The target was the antirepressor protein Cro from Enterobacterales, or possibly one domain of it. Its binding site lay on the helices near the start of the chain and on a neighbouring loop.

The target sequence was: MQKSTQIKILSIMSQSELGRRLGKTPQTISGWFKKRVPAEEVIPACEALDWGVTPHELRPDKYPNPTDGLPVGCKVNRSNEPELIHENQA

The starting binder was this antibody Fv: VH: QVQLVQSGAEVKKPGASVKVSCKASGYTSTDSKMNWMRQAPGQGLEWMGWIIEPFDLSTYADKFQGRVTFTLDTSISTAYMELSRLRSDDTAVYYCARTDLASNALLYWGQGTLVTVSS VL: DVVMTQSPLSLPVTLGQPASISCRSSQSVDRPYLSKLRHWYLQKPGQSPQLLIYLVSNRASGVPDRFSGSGSGTDFTLKISRVEAEDVGVYYCMQIFQLPNTFGQGTKLEIK

In silico complex, binder last:
Amino acid sequence: MQKSTQIKILSIMSQSELGRRLGKTPQTISGWFKKRVPAEEVIPACEALDWGVTPHELRPDKYPNPTDGLPVGCKVNRSNEPELIHENQA
Amino acid sequence: QVQLVQSGAEVKKPGASVKVSCKASGYTSTDSKMNWMRQAPGQGLEWMGWIIEPFDLSTYADKFQGRVTFTLDTSISTAYMELSRLRSDDTAVYYCARTDLASNALLYWGQGTLVTVSS
Amino acid sequence: DVVMTQSPLSLPVTLGQPASISCRSSQSVDRPYLSKLRHWYLQKPGQSPQLLIYLVSNRASGVPDRFSGSGSGTDFTLKISRVEAEDVGVYYCMQIFQLPNTFGQGTKLEIK
């Protein structure tokens, strides 16, 4: 999962709250952040995130266009802002 | 109870850098966000960005991009904000605040750190 | 960026009277959860800000029930049913439904 997508998800809710809404364990959600959201979970995850993250943002390999998988009439809420990720060495 | 204690006031010259620390004490979740705000004298609050646990993800407001860096030292429960190339309009009180997981709001605030930039 | 516009910016109130502060976002989010990602903070004189209302309408722990929040669309409102002396300070709305997170300009509440 791209760091910009991780930030956007976590700006909406915690991993624990996302897991609670999806009926997934914290370990499962943590695995999605470290790797990727399974294809069958992309739409449920977007629904749980209230479409604050698009299917394209979660899985650009499965949803190559920015509007792919969106409900009809839904505007793309994804910001076109530059990626603001800074990796820290603590 | 969770407390955030910030480093003391600083006086800097234009062109210098400042590093403000924010030490957390008391128990809190590790799945949270440390936010940084500033407040110029007589003015409102301004969100500067955050650093997110886990993964050490930082987001900076565009105004500060390229001049600010957030870091964590988890071994001493301390977050840092470093602002470089200071100018007089960077004079402000700088706050750290931790996002609460249940409310998704800034529940825990540091006491603030006055940074004065003067020639 | 989402601009949060507060009204009024200065609010002199007679002790014991009601007060109302509005906050308008430059963008709306017509979603059941994202629309709730808005909060109120109070900064009393000489203090750090403190959480007052979270997710539009929930009072933070220790906040008296004379404070209430509501809102929909681009508008959301903080109400104080009876202003007390300890309510003096600057009230800030904040949105977190879109990065970067942004505050309103602040509303200074004073006892007249």
């Amino acid at each position: 999962m791209q760091k910009s997508t991780q930030i956007k998800i976590l700006s909406i809710m915690s991993q624990s709250e996302l897991g609670r809404r999806l009926g997934k364990t914290p370990q499962t959600i943590s695995g999605w952040f470290k790797k990727r959201v399974p294809a069958e979970e992309v739409i449920p995850a977007c629904e749980a995130l209230d479409w604050g993250v698009t299917p394209h943002e979660l899985r650009p390999d499965k949803y190559p266009n920015p509007t792919d998988g969106l409900p009809v009439g839904c505007k793309v809420n994804r910001s076109n802002e530059p990626e603001l990720i800074h990796e820290n060495q603590a | 109870q969770v407390q955030l204690v910030q480093s003391g006031a600083e006086v800097k010259k234009p062109g210098a850098s400042v590093k403000v620390s924010c030490k957390a004490s008391g128990y809190t979740s590790t799945d949270s966000k440390m936010n940084w705000m500033r407040q110029a004298p007589g003015q409102g609050l301004e969100w500067m960005g955050w650093i997110i646990e886990p993964f050490d993800l930082s987001t900076y407001a565009d105004k500060f991009q390229g001049r600010v860096t957030f870091t964590l030292d988890t071994s001493i429960s301390t977050a840092y904000m470093e602002l470089s190339r200071l100018r007089s309009d960077d004079t402000a009180v700088y706050y750290c605040a931790r996002t609460d997981l249940a409310s998704n709001a800034l529940l825990y605030w540091g006491q603030g750190t006055l940074v004065t930039v003067s020639s | 960026d989402v601009v949060m516009t507060q009204s009024p910016l200065s609010l002199p109130v007679t002790l014991g009277q009601p007060a109302s502060i509005s906050c308008r976002s430059s963008q709306s989010v017509d979603r059941p959860y994202l629309s709730k990602l808005r909060h109120w903070y109070l900064q009393k004189p000489g203090q750090s800000p403190q959480l007052l209302i979270y997710l539009v309408s929930n009072r933070a722990s220790g906040v008296p029930d004379r404070f209430s929040g509501s809102g929909s669309g681009t508008d959301f409102t903080l109400k104080i049913s009876r202003v007390e002396a300890e309510d003096v300070g600057v009230y800030y709305c904040m949105q977190i439904f879109q990065l970067p997170n942004t505050f309103g300009q602040g509303t200074k509440l004073e006892i007249k």

Antibody residues carry H: for the heavy chain or L: for the light, numbered sequentially along each chain, and target residues have no prefix. All the structures and effects we will discuss came from computation, with none measured by experiment.

At the start, H:Trp50, H:Ile52 and H:Leu57 of CDR-H2 lay along the helix running from Lys3 to Ser11, and H:Lys33 hydrogen-bonded to the Leu10 backbone. CDR-L1 gathered around Ile12 and Asp50. Each design was made from, and compared with, the best so far, which we will call the parent.

## Design 1: L:Tyr33

Mutating L:tyrosine 33 to lysine gave a poorer predicted binder. This CDR-L1 tyrosine had hydrogen-bonded to the Ile12 backbone and rested against Ile12, Met13, Arg21 and Asp50. Lysine kept only the Asp50 contacts and brought a positive charge near Arg21, probably an unfavourable pairing. The pose shifted, and L:Arg31 lost its salt bridge to Asp50.

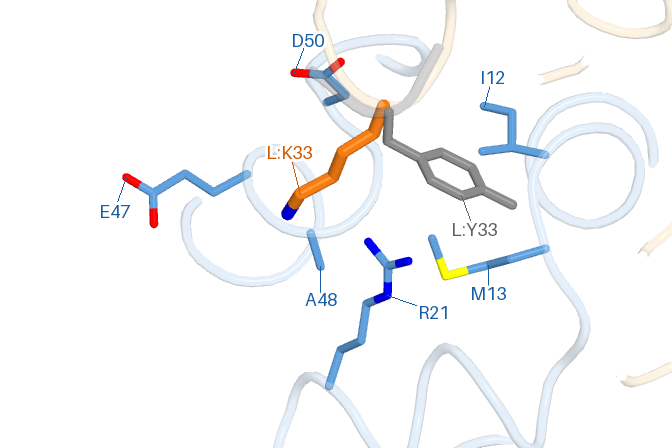
L:tyrosine 33 (gray) to lysine (orange), with target residues in blue, including Ile12, Met13, Arg21 and Asp50. Each close-up shows one of several predicted models, with close polar atoms joined by dashes; a bond that most other predictions lack is treated as absent in the text.

## Design 2: H:Asp31 and H:Leu57

Together, H:aspartate 31 to serine and H:leucine 57 to glycine were predicted to be strongly deleterious. The CDR-H1 aspartate had only grazed Ser14, Gln15 and Ser16, whereas the leucine had covered Lys3, Gln6 and Ile7. No reliable pose emerged. Stripping that cover from the helix was a plausible cause, though the mutations were not separated.

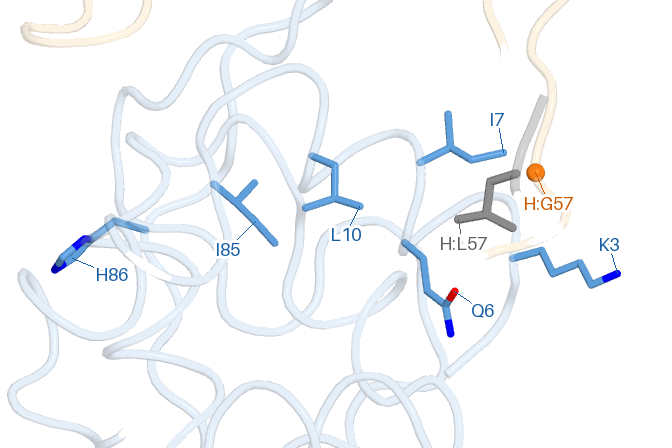
H:leucine 57 to glycine, with target Lys3, Gln6, Ile7 and Leu10.

## Design 3: H:Asn104 and L:Arg31

Combining H:asparagine 104 to tyrosine with L:arginine 31 to histidine was expected to reduce affinity sharply. In the parent, the CDR-H3 asparagine hydrogen-bonded to the Ile12 backbone, while the arginine paired with Asp50 and leaned on Trp51. The variant could not be placed with confidence. Tyrosine may have been too bulky, or histidine too short and too weakly charged.

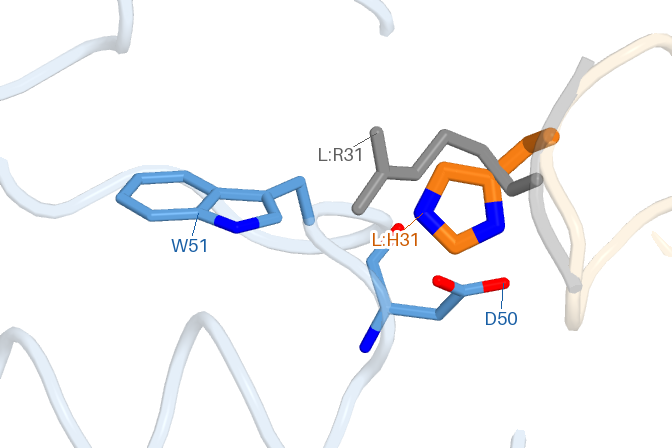
L:arginine 31 to histidine, overlaid on the parent's pose beside target Asp50 and Trp51.

## Design 4: L:Pro32

For L:proline 32 to alanine, the predicted effect was negative. Proline's packing against Asp50 gave way to a backbone hydrogen bond, something alanine can donate and proline cannot. But the antibody shifted and the L:Arg31 salt bridge disappeared, so the new bond apparently did not repay the losses.

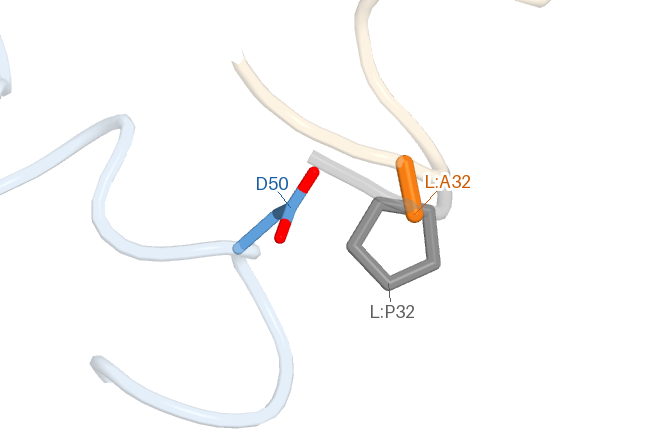
L:proline 32 to alanine, next to target Asp50.

## Design 5: H:Asp31 and L:Leu37

H:aspartate 31 to serine, now with L:leucine 37 to tyrosine, produced a much poorer predicted binder. Both original residues had made only glancing contact, the aspartate around Gln15 and the CDR-L1 leucine with Ile12. With no dependable pose for the variant, those contacts did not explain so large a drop.

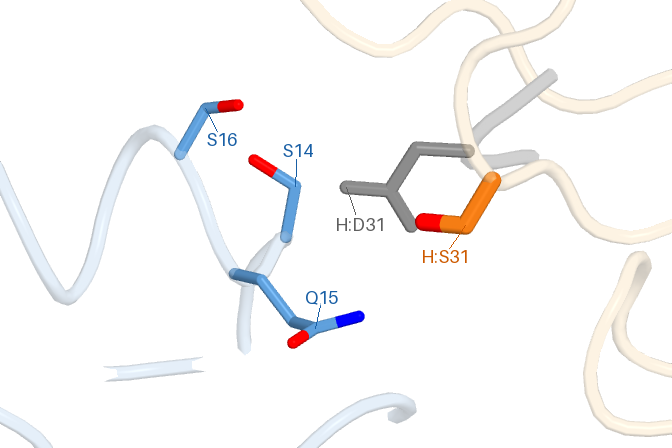
H:aspartate 31 to serine, overlaid on the parent's pose near target Ser14, Gln15 and Ser16.

## Design 6: L:Leu34

Shortening L:leucine 34 to valine was predicted to be deleterious. Valine preserved the packing and backbone hydrogen bond with Asp50 but no longer reached Ile12. As the pose shifted, L:Arg31 lost its salt bridge and L:Tyr33 its hydrogen bond to Ile12. Both side chains are hydrophobic, so reach and shape seemed to matter here.

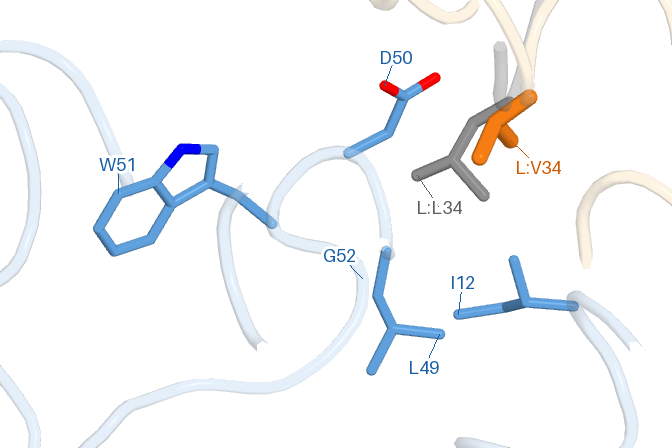
L:leucine 34 to valine, with target Ile12 and Leu49 through Gly52.

## Design 7: H:Asp56

Changing H:aspartate 56 to serine was predicted to be neutral. Neither residue made a lasting contact from this CDR-H2 position, which probably explained why removing a charge mattered so little, despite some movement of the pose. The parent was retained.

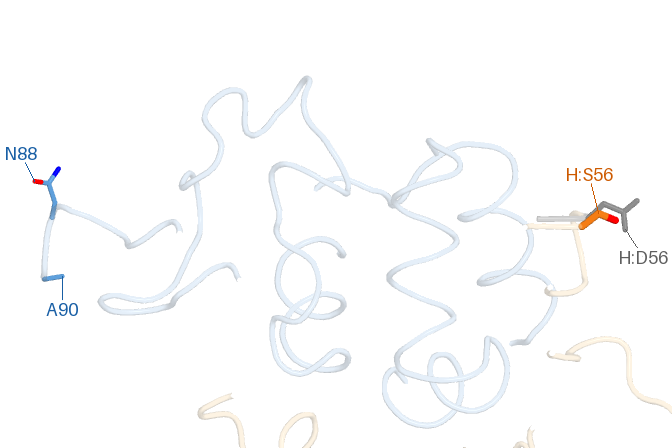
H:aspartate 56 to serine, with target Asn88 and Ala90.

## Design 8: L:Pro32 and L:Leu99

With L:proline 32 to serine and L:leucine 99 to isoleucine, predicted affinity was about unchanged. Serine traded packing against Asp50 for a backbone hydrogen bond, and isoleucine maintained the CDR-L3 contact with Ser11. The shifted pose lacked the L:Arg31 salt bridge but brought H:Trp50 and H:Thr59 onto Ile7. Gains and losses may have cancelled, and neither mutation was kept.

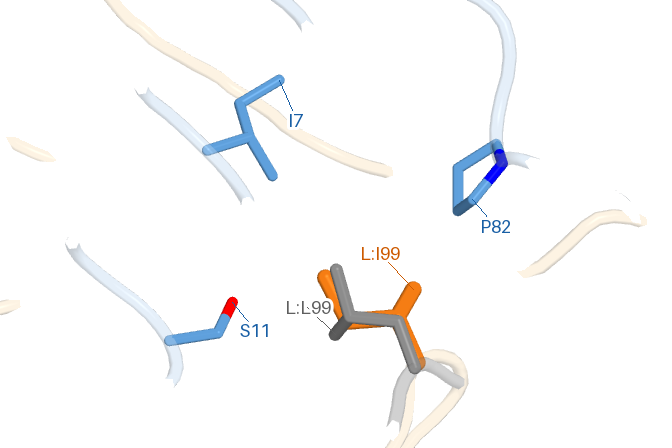
L:leucine 99 to isoleucine, with target Ile7, Ser11 and Pro82.

## Design 9: H:Asn104 and L:Leu34

The predicted effect of H:asparagine 104 to serine plus L:leucine 34 to histidine was strongly negative. Both parent residues had engaged Ile12, asparagine by a hydrogen bond to its backbone and leucine by packing. No convincing complex emerged. Serine may have fallen short of that backbone, or the more polar histidine may have suited Ile12 poorly.

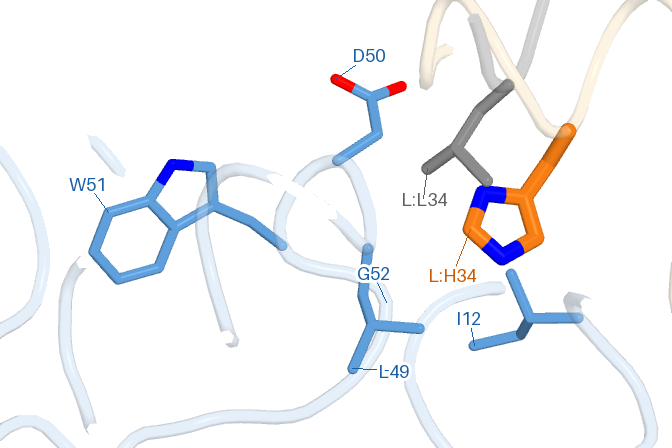
L:leucine 34 to histidine, with target Ile12, Asp50 and Trp51.

## Design 10: H:Thr59 and L:Tyr33

Pairing H:threonine 59 to tryptophan with L:tyrosine 33 to serine was expected to reduce affinity greatly. The CDR-H2 threonine had merely brushed Ile7, while the tyrosine had spanned Ile12, Met13, Arg21 and Asp50. The new pose was uncertain. Serine could hardly fill the ring's space, although crowding by tryptophan may also have contributed.

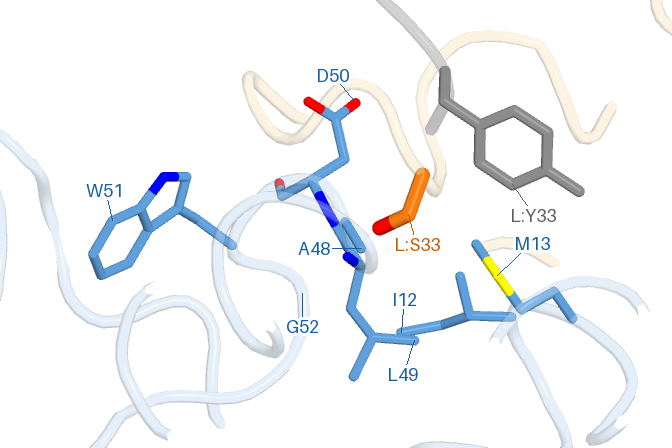
L:tyrosine 33 to serine, overlaid on the parent's pose with target Ile12, Met13 and Asp50.

## Design 11: H:Leu57 and L:Tyr33

H:leucine 57 to glutamine together with L:tyrosine 33 to aspartate made a far poorer predicted binder. Polar side chains replaced both the leucine beside Ile7 and the ring over Ile12 and Met13, and no trustworthy pose was found. Lost hydrophobic packing was a likely reason, perhaps compounded by repulsion between the new aspartate and Asp50.

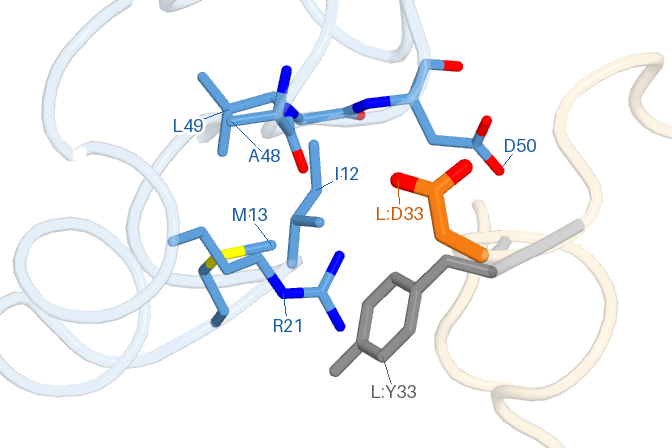
L:tyrosine 33 to aspartate, overlaid on the parent's pose with target Ile12, Met13, Arg21 and Asp50.

## Design 12: H:Phe55

Mutating H:phenylalanine 55 to glycine was expected to enhance affinity greatly. This CDR-H2 ring had rested on Gln15 and Phe33, whereas glycine only skimmed Lys3. The antibody resettled, however, with H:Trp50 against Ile7 and Leu10 and H:Thr59 against Ile7. Removing the ring, or freeing the backbone, may have let the loop sit better on the helix. This design became the parent.

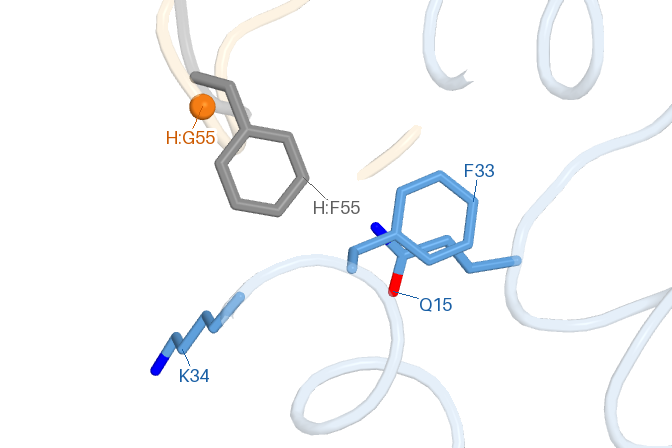
H:phenylalanine 55 to glycine, with target Gln15, Phe33 and Lys34.

## Design 13: H:Ser58 and L:Tyr33

On that parent, H:serine 58 to valine and L:tyrosine 33 to lysine were predicted to be highly deleterious. Valine, like serine, scarcely met Ile7. Lysine held on to Asp50 but gave up Ile12 and Met13 and lay against the like-charged Arg21. Elsewhere, H:Trp50 left Ile7 and Leu10, and H:Asp31 lost a hydrogen bond to Ser16. Design 1 pointed to the lysine as a cause, without excluding the valine.

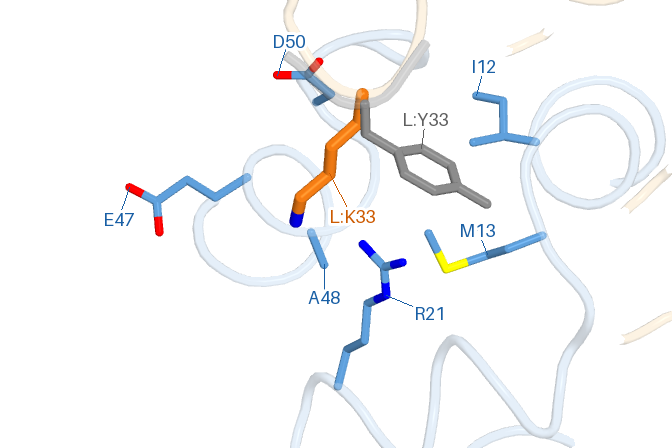
L:tyrosine 33 to lysine, with target Ile12, Met13, Arg21 and Asp50.

## Design 14: L:Leu37

For L:leucine 37 to glutamate, the predicted effect was large and negative. Leucine had touched Ile12 only lightly, yet the variant had no reliable pose. A charge beside that hydrophobic side chain may have been costly, or the leucine may have supported the shape of CDR-L1.

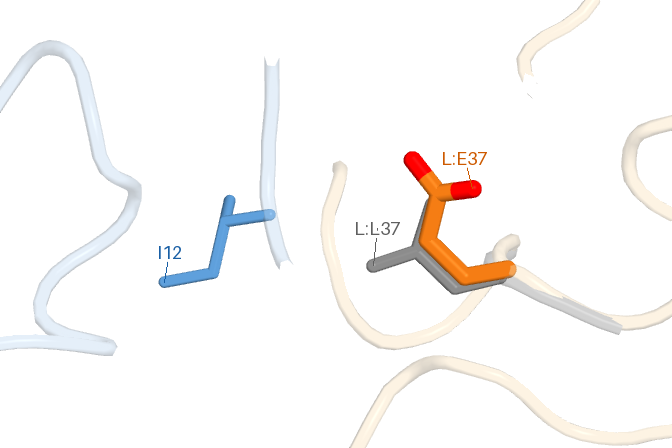
L:leucine 37 to glutamate, overlaid on the parent's pose beside target Ile12.

## Design 15: L:Arg31 and L:Pro32

L:arginine 31 to leucine with L:proline 32 to tyrosine yielded a much poorer predicted binder. Both original residues had pressed against Asp50, with arginine adding a salt bridge and a hydrogen bond to its backbone. Leucine's side chain could supply neither, and tyrosine may have distorted the loop, but the complex was too uncertain to tell.

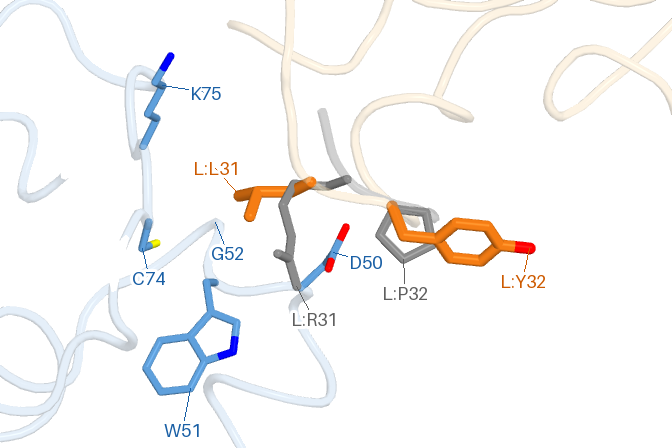
L:arginine 31 to leucine and L:proline 32 to tyrosine, with target Asp50, Trp51 and Gly52.

## Design 16: H:Met34 and H:Pro54

Together, H:methionine 34 to isoleucine and H:proline 54 to leucine were predicted to be beneficial. The CDR-H1 position made no steady contact before or after, while in CDR-H2 leucine packed against Gln15, which proline had hardly reached. H:Asp31 gained packing against Gln15 and a hydrogen bond to its backbone, and H:Leu101 a backbone hydrogen bond to Ser14, although H:Asn104 lost its bond to Ile12. A closer fit around Gln15 probably helped, but neither mutation was tested alone. Both were carried forward.

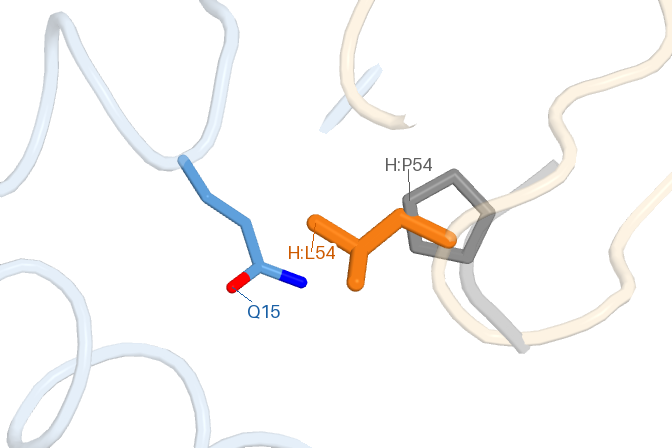
H:proline 54 to leucine, beside target Gln15.

## Design 17: H:Asn104

Changing H:asparagine 104 to methionine was expected to reduce affinity substantially. In this parent, asparagine hydrogen-bonded to the Leu10 backbone and lay against Met13. Methionine instead met Asp50, in a different pose altogether. The short amide had probably helped to locate the antibody on the helix.

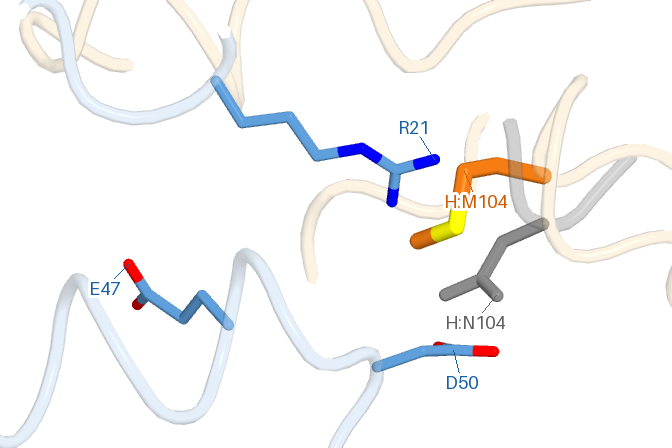
H:asparagine 104 to methionine, with the parent overlaid on the new pose near target Arg21, Glu47 and Asp50.

## The resulting antibody

Design 16 was the best overall, and a far better predicted binder than the start. It carried H:methionine 34 to isoleucine, H:proline 54 to leucine and H:phenylalanine 55 to glycine.

Its sequence was: VH: QVQLVQSGAEVKKPGASVKVSCKASGYTSTDSKINWMRQAPGQGLEWMGWIIELGDLSTYADKFQGRVTFTLDTSISTAYMELSRLRSDDTAVYYCARTDLASNALLYWGQGTLVTVSS VL: DVVMTQSPLSLPVTLGQPASISCRSSQSVDRPYLSKLRHWYLQKPGQSPQLLIYLVSNRASGVPDRFSGSGSGTDFTLKISRVEAEDVGVYYCMQIFQLPNTFGQGTKLEIK

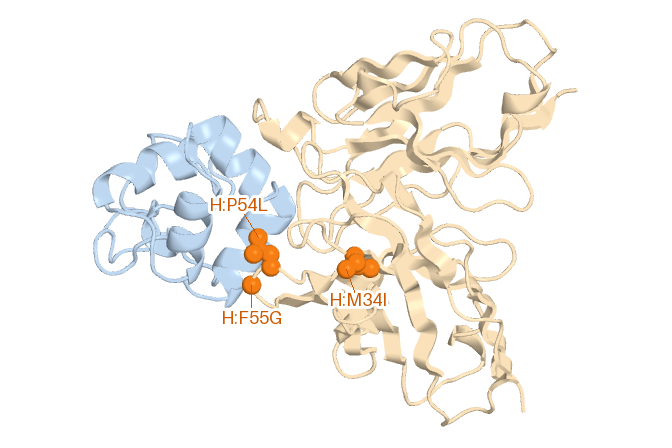
The final complex, with the target in pale blue, the antibody in pale orange and side chains that differ from the start as orange spheres.

So what did this target want? Along the helix, the predictions favoured a largely hydrophobic surface of H:Trp50, H:Ile52, H:Leu57 and H:Thr59, with H:Lys33 and H:Asn104 hydrogen-bonding to the Leu10 backbone. They preferred glycine to phenylalanine at H:55, and H:Leu54, introduced alongside H:Ile34, against Gln15, with H:Asp31 supplying hydrogen bonds nearby.

In the light chain, they favoured the aromatic L:Tyr33 over Ile12 and Met13, leucines at L:34 and L:37 beside Ile12, and L:Arg31 and backbone hydrogen bonds around Asp50. They argued against lysine near Arg21, a shorter side chain at L:34, a negative charge at L:37, and giving up the small polar amide at H:104.